Engineer: The target is the Tol-pal system-associated acyl-CoA thioesterase from Pseudomonadota: MPAFPEDSVFAHPVRVYYQDTDTGGVVYHASYLNFLERARYEWLRDIGFSVDFLIKEHKTIFLIRSLSIEYFKPAVLDDLLQVTVKVVDMGRSHITLSQQVIRDQVNLVSATIHVVCVSVDNLRPIRIPIPLLQRINP

The starting binder is a nanobody, numbered sequentially rather than by an antibody scheme: DVQLQESGGGLVQAGGSLRLSCAASGSINSLFLMGWWRQAPGKEREFVARITRLGSTDLADSVKGRFTISIDSAENTLALQMNRLKPEDTAVYYCFAIDNYLYWGQGTQVTVSS

Here is the predicted structure of the unmutated complex.
Amino acid sequence: MPAFPEDSVFAHPVRVYYQDTDTGGVVYHASYLNFLERARYEWLRDIGFSVDFLIKEHKTIFLIRSLSIEYFKPAVLDDLLQVTVKVVDMGRSHITLSQQVIRDQVNLVSATIHVVCVSVDNLRPIRIPIPLLQRINP
Amino acid sequence: DVQLQESGGGLVQAGGSLRLSCAASGSINSLFLMGWWRQAPGKEREFVARITRLGSTDLADSVKGRFTISIDSAENTLALQMNRLKPEDTAVYYCFAIDNYLYWGQGTQVTVSS
């Protein structure tokens, strides 16, 4: 009988390409922000609340309030990375995400992202849509 | 970091037309939402129009049928076509864009004389 994934953390695969690196094949610090961002979009899509769906159906979008990032080890050209997304805290209008960039089970980069749910109608903080809250924290 | 620069504002007589443009420093296709807000003297900022990257548009009731929002991929710009302008359209028009952050332009003045 197949078991449900019990300790799964959302992860998005990212292949390092030449445009992500300097001339020595080492990933630019700024490129990691792009990897983290793509993983967040894919996470939202995976749970059924893509950015376009949130705008269209709930008139909401998430903005980054703050981001902190620590670089432990570099990624290089042609690495296959796993970029994780984990919800570590949430409030009425904000979510705190923890993200890691992993190569072969080694943590290369860690980040903490604080996002705020914002109304597209007035660009002010608004309550996270209830269906999204239920999906993240059932 | 995205920088936004508006152009196309100016003085126009009532009933006339203007086309505002907003140039983005990066690829406009990487933005989820772009649009325009305006602020008339002595009033709060008000929503004018927005467009999503998939082309879905929304306009304020006060400008529906007169204004059109579009993206010009060839020029990497957002455009606001304003037709049948009225004195009450007089305002500073601000471009905005969202990717994970909210960006604002510095604004362009539109003045509609009667």
């Amino acid at each position: 009988m197949p078991a449900f994934p019990e300790d799964s953390v959302f992860a998005h695969p990212v292949r390092v390409y030449y445009q992500d690196t300097d001339t020595g094949g080492v990933v630019y610090h700024a490129s990691y922000l792009n990897f983290l961002e793509r993983a967040r979009y894919e996470w939202l899509r995976d749970i059924g609340f893509s950015v376009d769906f949130l705008i269209k159906e709930h008139k909401t979008i998430f903005l980054i309030r703050s981001l902190s990032i620590e670089y432990f080890k570099p990624a290089v050209l042609d690495d296959l990375l796993q970029v994780t997304v984990k919800v570590v805290d949430m409030g009425r209008s904000h979510i705190t995400l923890s993200q890691q960039v992993i190569r072969d089970q080694v943590n290369l980069v860690s980040a903490t992202i604080h996002v705020v749910c914002v109304s597209v109608d007035n660009l002010r903080p608004i309550r996270i849509p209830i269906p999204l809250l239920q999906r993240i924290n059932p | 970091d995205v920088q936004l620069q508006e152009s196309g504002g100016g003085l126009v007589q009532a009933g006339g037309s203007l086309r505002l443009s907003c140039a983005a420093s990066g690829s406009i296709n990487s933005l989820f939402l772009m649009g325009w807000w305006r602020q008339a003297p002595g009033k709060e900022r008000e929503f004018v129009a927005r467009i999503t990257r998939l082309g879905s548009t929304d306009l304020a009731d006060s400008v529906k049928g007169r204004f059109t929002i579009s993206i010009d991929s060839a020029e990497n710009t957002l455009a606001l076509q304003m037709n049948r302008l009225k004195p009450e359209d007089t305002a500073v028009y601000y471009c905005f864009a969202i990717d994970n952050y909210l960006y604002w332009g510095q604004g362009t003045q539109v003045t509609v004389s009667s």

Where is the site?

Analyst: It spans the target's helical residues E37, R40, Y41, V51, D52, I55 and K56, strand residues I61 to I64 and L67, and loop residues K59 and V120 to L123. All structures and outcomes here are computed, with no binding measured.

Engineer: The start is our reference. The first step is F32Y+L102R. Binder F32, in CDR1, rests against target Y41 and V51, and L102, in CDR3, against target L63 and L123. Does this improve predicted binding?

Analyst: No, it makes it far worse, and no reliable pose emerges. Both swaps add polarity at hydrophobic contacts, which may be the cost.

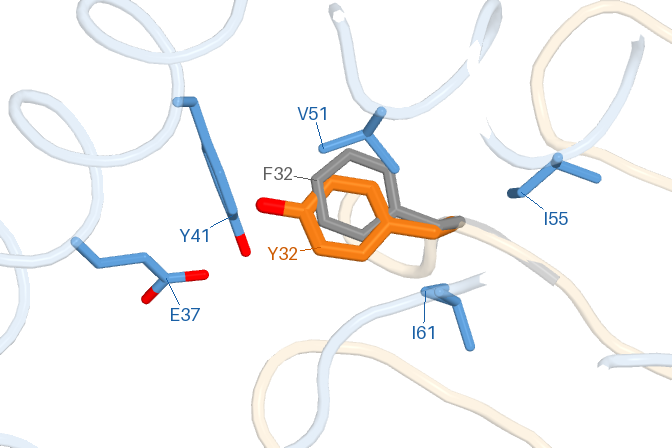
F32Y laid onto the reference pose near target Y41 and V51, with the old side chain gray, the new orange and target residues blue. In every panel, a dashed line is a polar contact in that particular model; the discussion ignores those that don't recur across predictions.

Engineer: Good or bad for predicted binding: F32N+L102G, at those same contacts?

Analyst: Very bad. The placement is uncertain, but asparagine and glycine probably leave too little nonpolar surface to cover either patch.

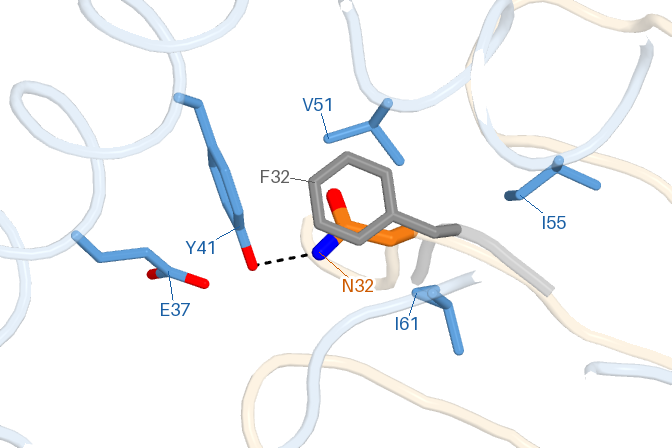
F32N near target Y41, V51 and I61.

Engineer: F32Y+D58Y changes the ring on target Y41 and V51, plus a CDR2 aspartate near the like charge of target D121. Can it be regarded as beneficial for modelled engagement?

Analyst: No, it is strongly detrimental. Removing a repulsion ought to help, so the hydroxyl at 32 is a suspect, but without a dependable pose either tyrosine could be responsible.

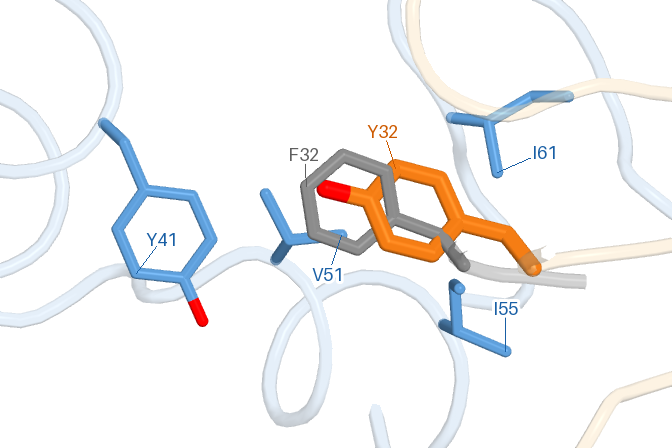
F32Y beside target Y41, V51, I55 and I61.

Engineer: Binder R53, in CDR2, forms a salt bridge with target D52 and lies near target R45, while I98, in CDR3, touches target I61. Does R53F+I98M improve predicted binding?

Analyst: No, it makes it worse. The new contacts are unclear, though phenylalanine cannot keep the salt bridge, a plausible loss.

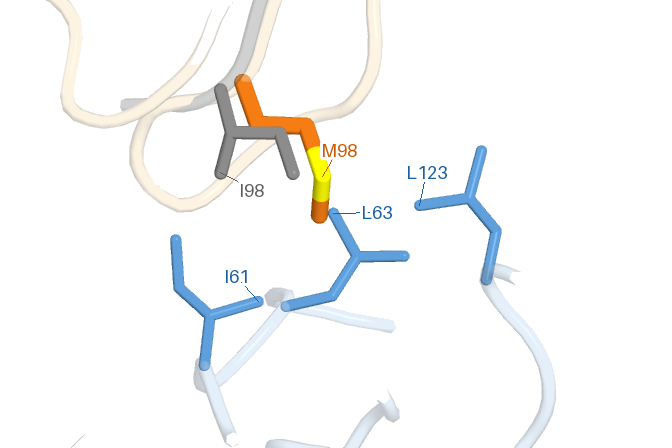
I98M near target I61, L63 and L123.

Engineer: Binder D99, in CDR3, hydrogen-bonds through its backbone to target Y41, which binder F32 also touches. Good or bad for predicted binding: F32R+D99S?

Analyst: Very bad, with no settled pose. Serine can still offer a backbone bond, so a charge beside target V51 seems the likelier problem.

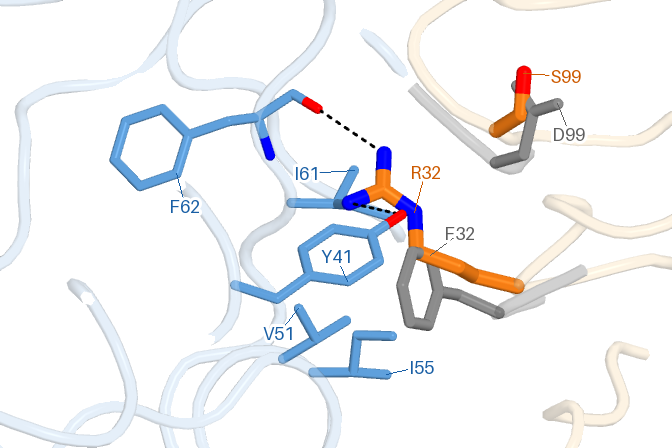
F32R+D99S near target Y41, V51 and F62.

Engineer: Binder N100, in CDR3, lies against target E37, Y41 and I64, hydrogen-bonds to R40 and Y41, and pairs backbones with I64. Can F32Y+N100V, altering both neighbors of target Y41, be regarded as beneficial?

Analyst: No, it is predicted to be strongly detrimental. The geometry is unresolved. Valine cannot make side-chain hydrogen bonds, but F32Y may contribute too.

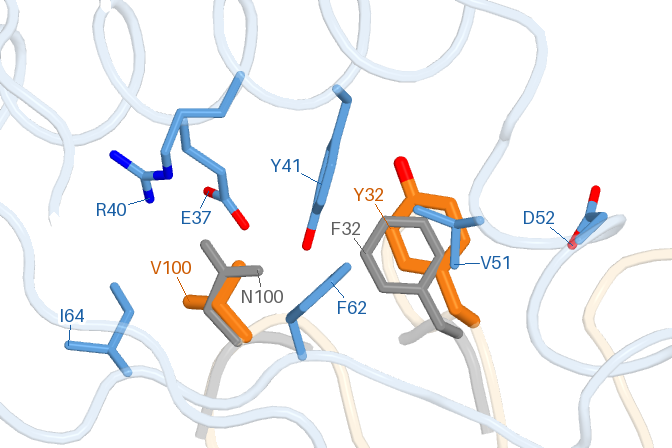
F32Y+N100V near target E37, R40, Y41 and I64.

Engineer: Does D99L+N100R, replacing both CDR3 residues bonded to target Y41, improve predicted binding?

Analyst: No, it makes it far worse. No trustworthy contacts emerge; arginine may be too long for that niche, and could repel target R40.

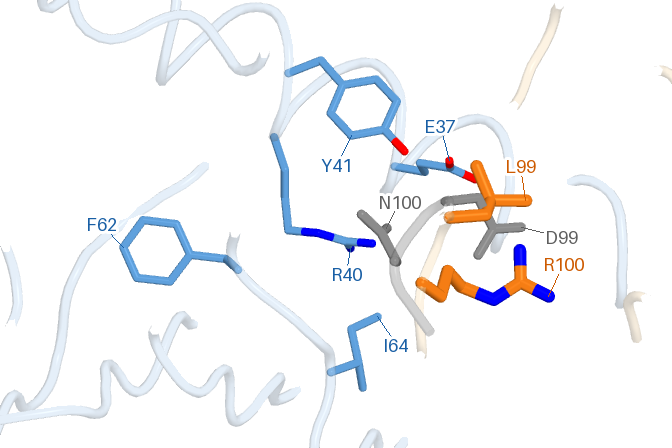
D99L+N100R laid onto the reference pose near target E37, R40 and Y41.

Engineer: Binder L33, in CDR1, and R50, in CDR2, both touch target V120. R50 also bridges to target D121 and sits near target K59. Good or bad for predicted binding: L33F+R50K?

Analyst: Very bad, and the binder has no clear placement. Phenylalanine might crowd V120, or lysine might lack arginine's reach and flat packing surface.

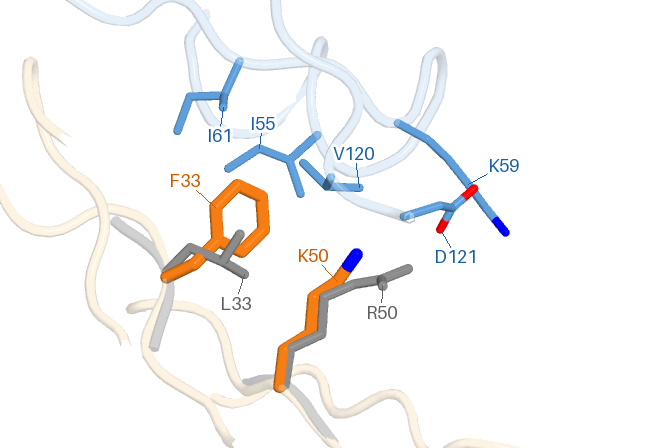
L33F+R50K laid onto the reference pose near target K59, V120 and D121.

Engineer: L54I+D99I changes a CDR2 leucine touching target D52 and the aspartate whose backbone bonds to target Y41. Can it be regarded as beneficial for modelled engagement?

Analyst: No, it is strongly detrimental. Isoleucine branches close to the backbone and might strain either loop, but there is no firm pose to confirm that.

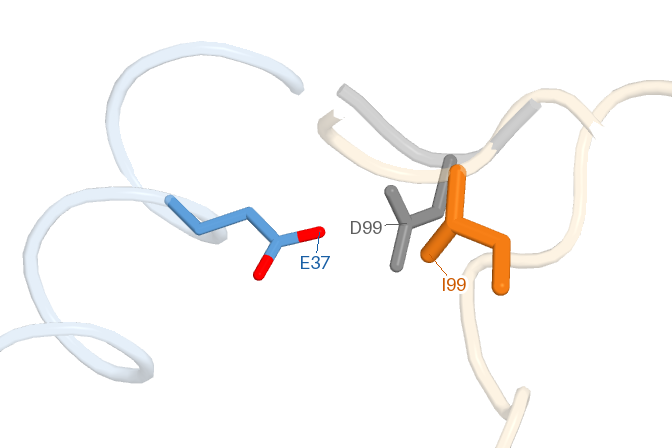
D99I laid onto the reference pose beside target E37.

Engineer: Does F32M+L54H improve predicted binding? It replaces the ring on target Y41 and V51 and the leucine on target D52.

Analyst: No, it makes it worse, so the start remains the reference. Methionine stays hydrophobic while histidine adds polarity, but the uncertain contacts leave the loss unexplained.

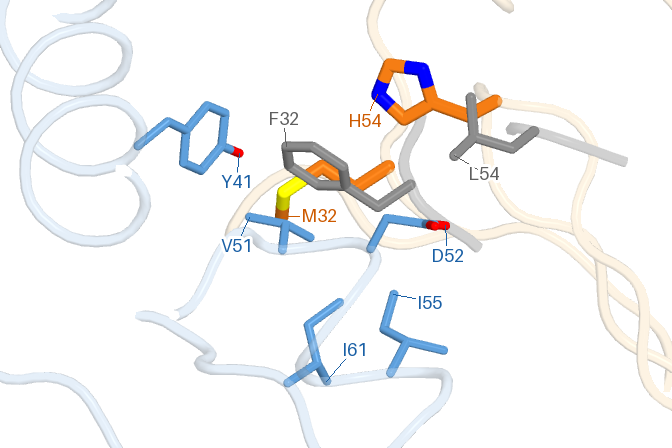
F32M+L54H near target Y41, V51, D52 and I55.

Engineer: Binder L31, in CDR1, has no consistent target contact, and D58 sits by the negative charge of target D121. Good or bad for predicted binding: L31F+D58K?

Analyst: Very good, and both swaps enter the reference. Binder K58 lies against target D121 and forms a salt bridge with it, while F31 still has no regular partner. Elsewhere, binder F96 gains contact with target L123, R50 loses its bridge to D121, and R53 is no longer near target R45. Turning repulsion into attraction probably explains the gain, though an indirect effect of F31 remains possible.

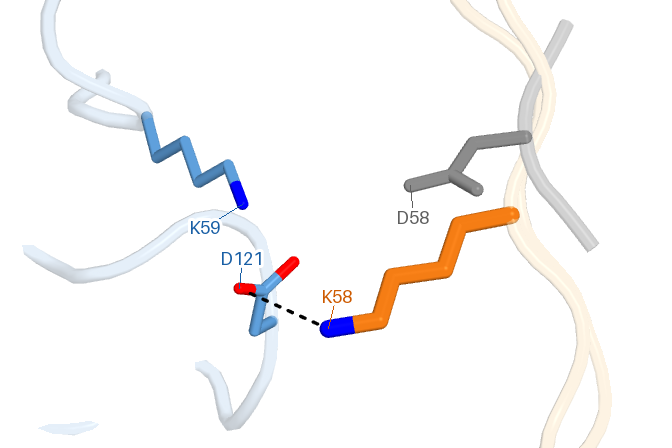
D58K beside target K59 and D121.

Engineer: Binder I98 now touches target I61 and L63, and N100 hydrogen-bonds to target E37, R40, Y41 and the I64 backbone. Can I98P+N100S be regarded as beneficial?

Analyst: No, it is predicted to be strongly detrimental, with no convincing pose. Proline restricts the backbone and removes an amide hydrogen, which could distort CDR3.

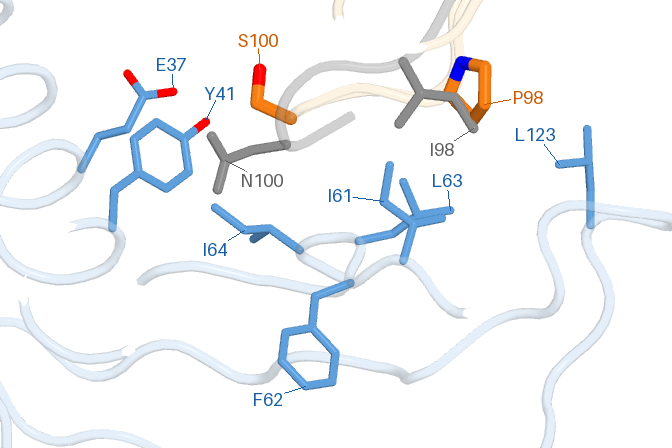
I98P+N100S laid onto the reference pose near target Y41, I61, L63 and I64.

Engineer: Does I98A+N100S, at those same contacts, improve predicted binding?

Analyst: Yes, and it becomes the reference. Binder A98 only grazes target I61 and L63. S100 keeps the bonds to target E37, Y41 and the I64 backbone, but loses R40. Binder F32 gains target I61, L54 gains target I55, and R50 recovers its bridge to D121. Smaller side chains may let the loops settle closer. Only position 98 differs from the previous step, which points to proline as the problem there.

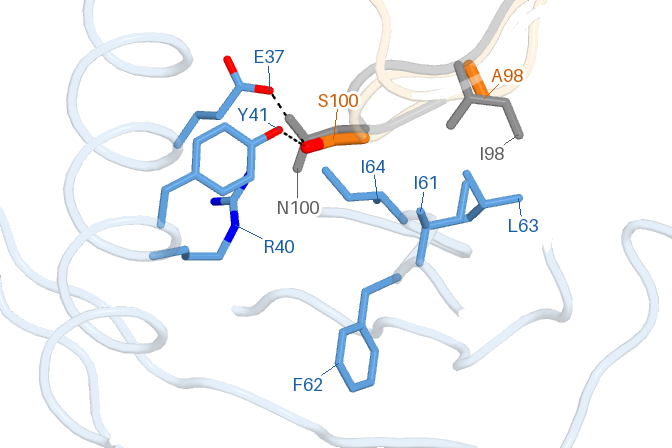
I98A+N100S near target E37, Y41, I61 and I64.

Engineer: L33P+S100K replaces the leucine on target V120 and that hydrogen-bonding serine. Good or bad for predicted binding?

Analyst: Very bad. The pose is unreliable, but proline may bend CDR1, and lysine, like arginine earlier, may be too long at 100.

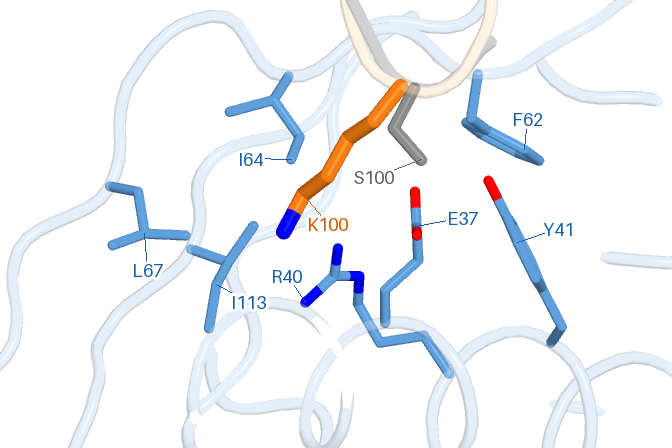
S100K laid onto the reference pose near target E37, R40, Y41 and I64.

Engineer: Binder R50 touches target V120 and bridges to D121, while L54 lies against target D52, I55 and K56. Can R50K+L54M be regarded as beneficial for modelled engagement?

Analyst: No, it is strongly detrimental, and the contacts cannot be assigned. R50K again accompanies a large loss, suggesting that charge alone is insufficient there, although methionine could share the blame.

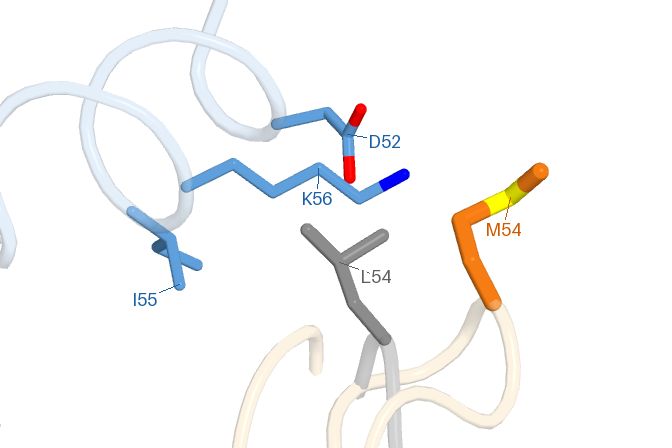
L54M beside target D52, I55 and K56.

Engineer: Binder F32 now touches target Y41, V51 and I61, while S56, in CDR2, has no stable partner. Does F32L+S56D improve predicted binding?

Analyst: Yes, and both swaps are kept. Binder L32 retains target V51 and I61 but gives up Y41, and D56 forms a salt bridge with target K59. The added charge pair may supply the gain while leucine preserves enough packing, but their effects are not separated.

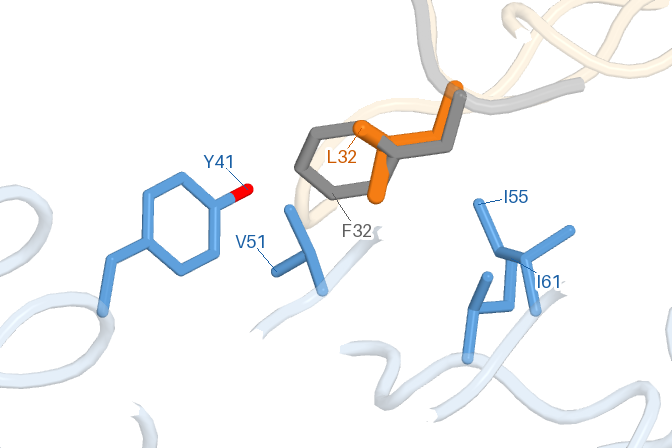
F32L near target Y41, V51, I55 and I61.

Engineer: Which design is best overall?

Analyst: The one carrying L31F+F32L+S56D+D58K+I98A+N100S. It is predicted to be far better than the start, with a confidently modelled interface: DVQLQESGGGLVQAGGSLRLSCAASGSINSFLLMGWWRQAPGKEREFVARITRLGDTKLADSVKGRFTISIDSAENTLALQMNRLKPEDTAVYYCFAADSYLYWGQGTQVTVSS

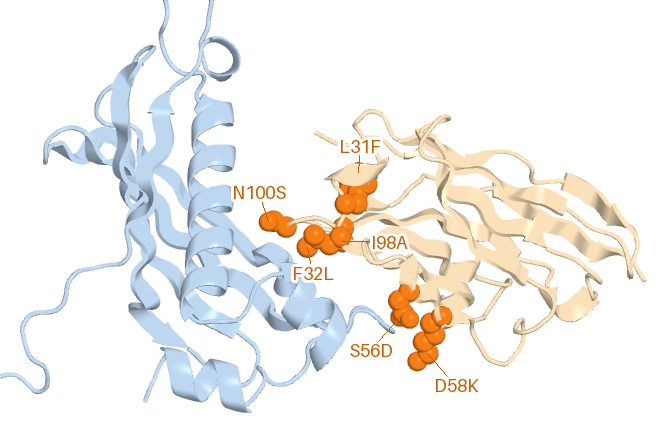
The final complex, with the target pale blue, the binder pale orange and side chains that differ from the start as orange spheres.

Engineer: What does this target want from a binder?

Analyst: The predictions favor complementary charges along CDR2: binder R50 and K58 against target D121, R53 against target D52, and D56 against target K59. They also favor nonpolar cover, with binder L32 on target V51 and I61, L33 on V120, L54 on I55, Y101 on I64, and W37, F96, L102 and W104 around L123. In CDR3, they favor alanine at 98 together with a small polar residue at 100 that bonds to target E37, Y41 and the I64 backbone.

They disfavor designs with tyrosine, asparagine or arginine at binder position 32, lysine at 50, proline at 33 or 98, and valine or long cations at 100. Every tested replacement at 33, 53, 54, 99 or 102 also accompanies a loss. Because the swaps come in pairs, most of these single-position preferences remain inferences.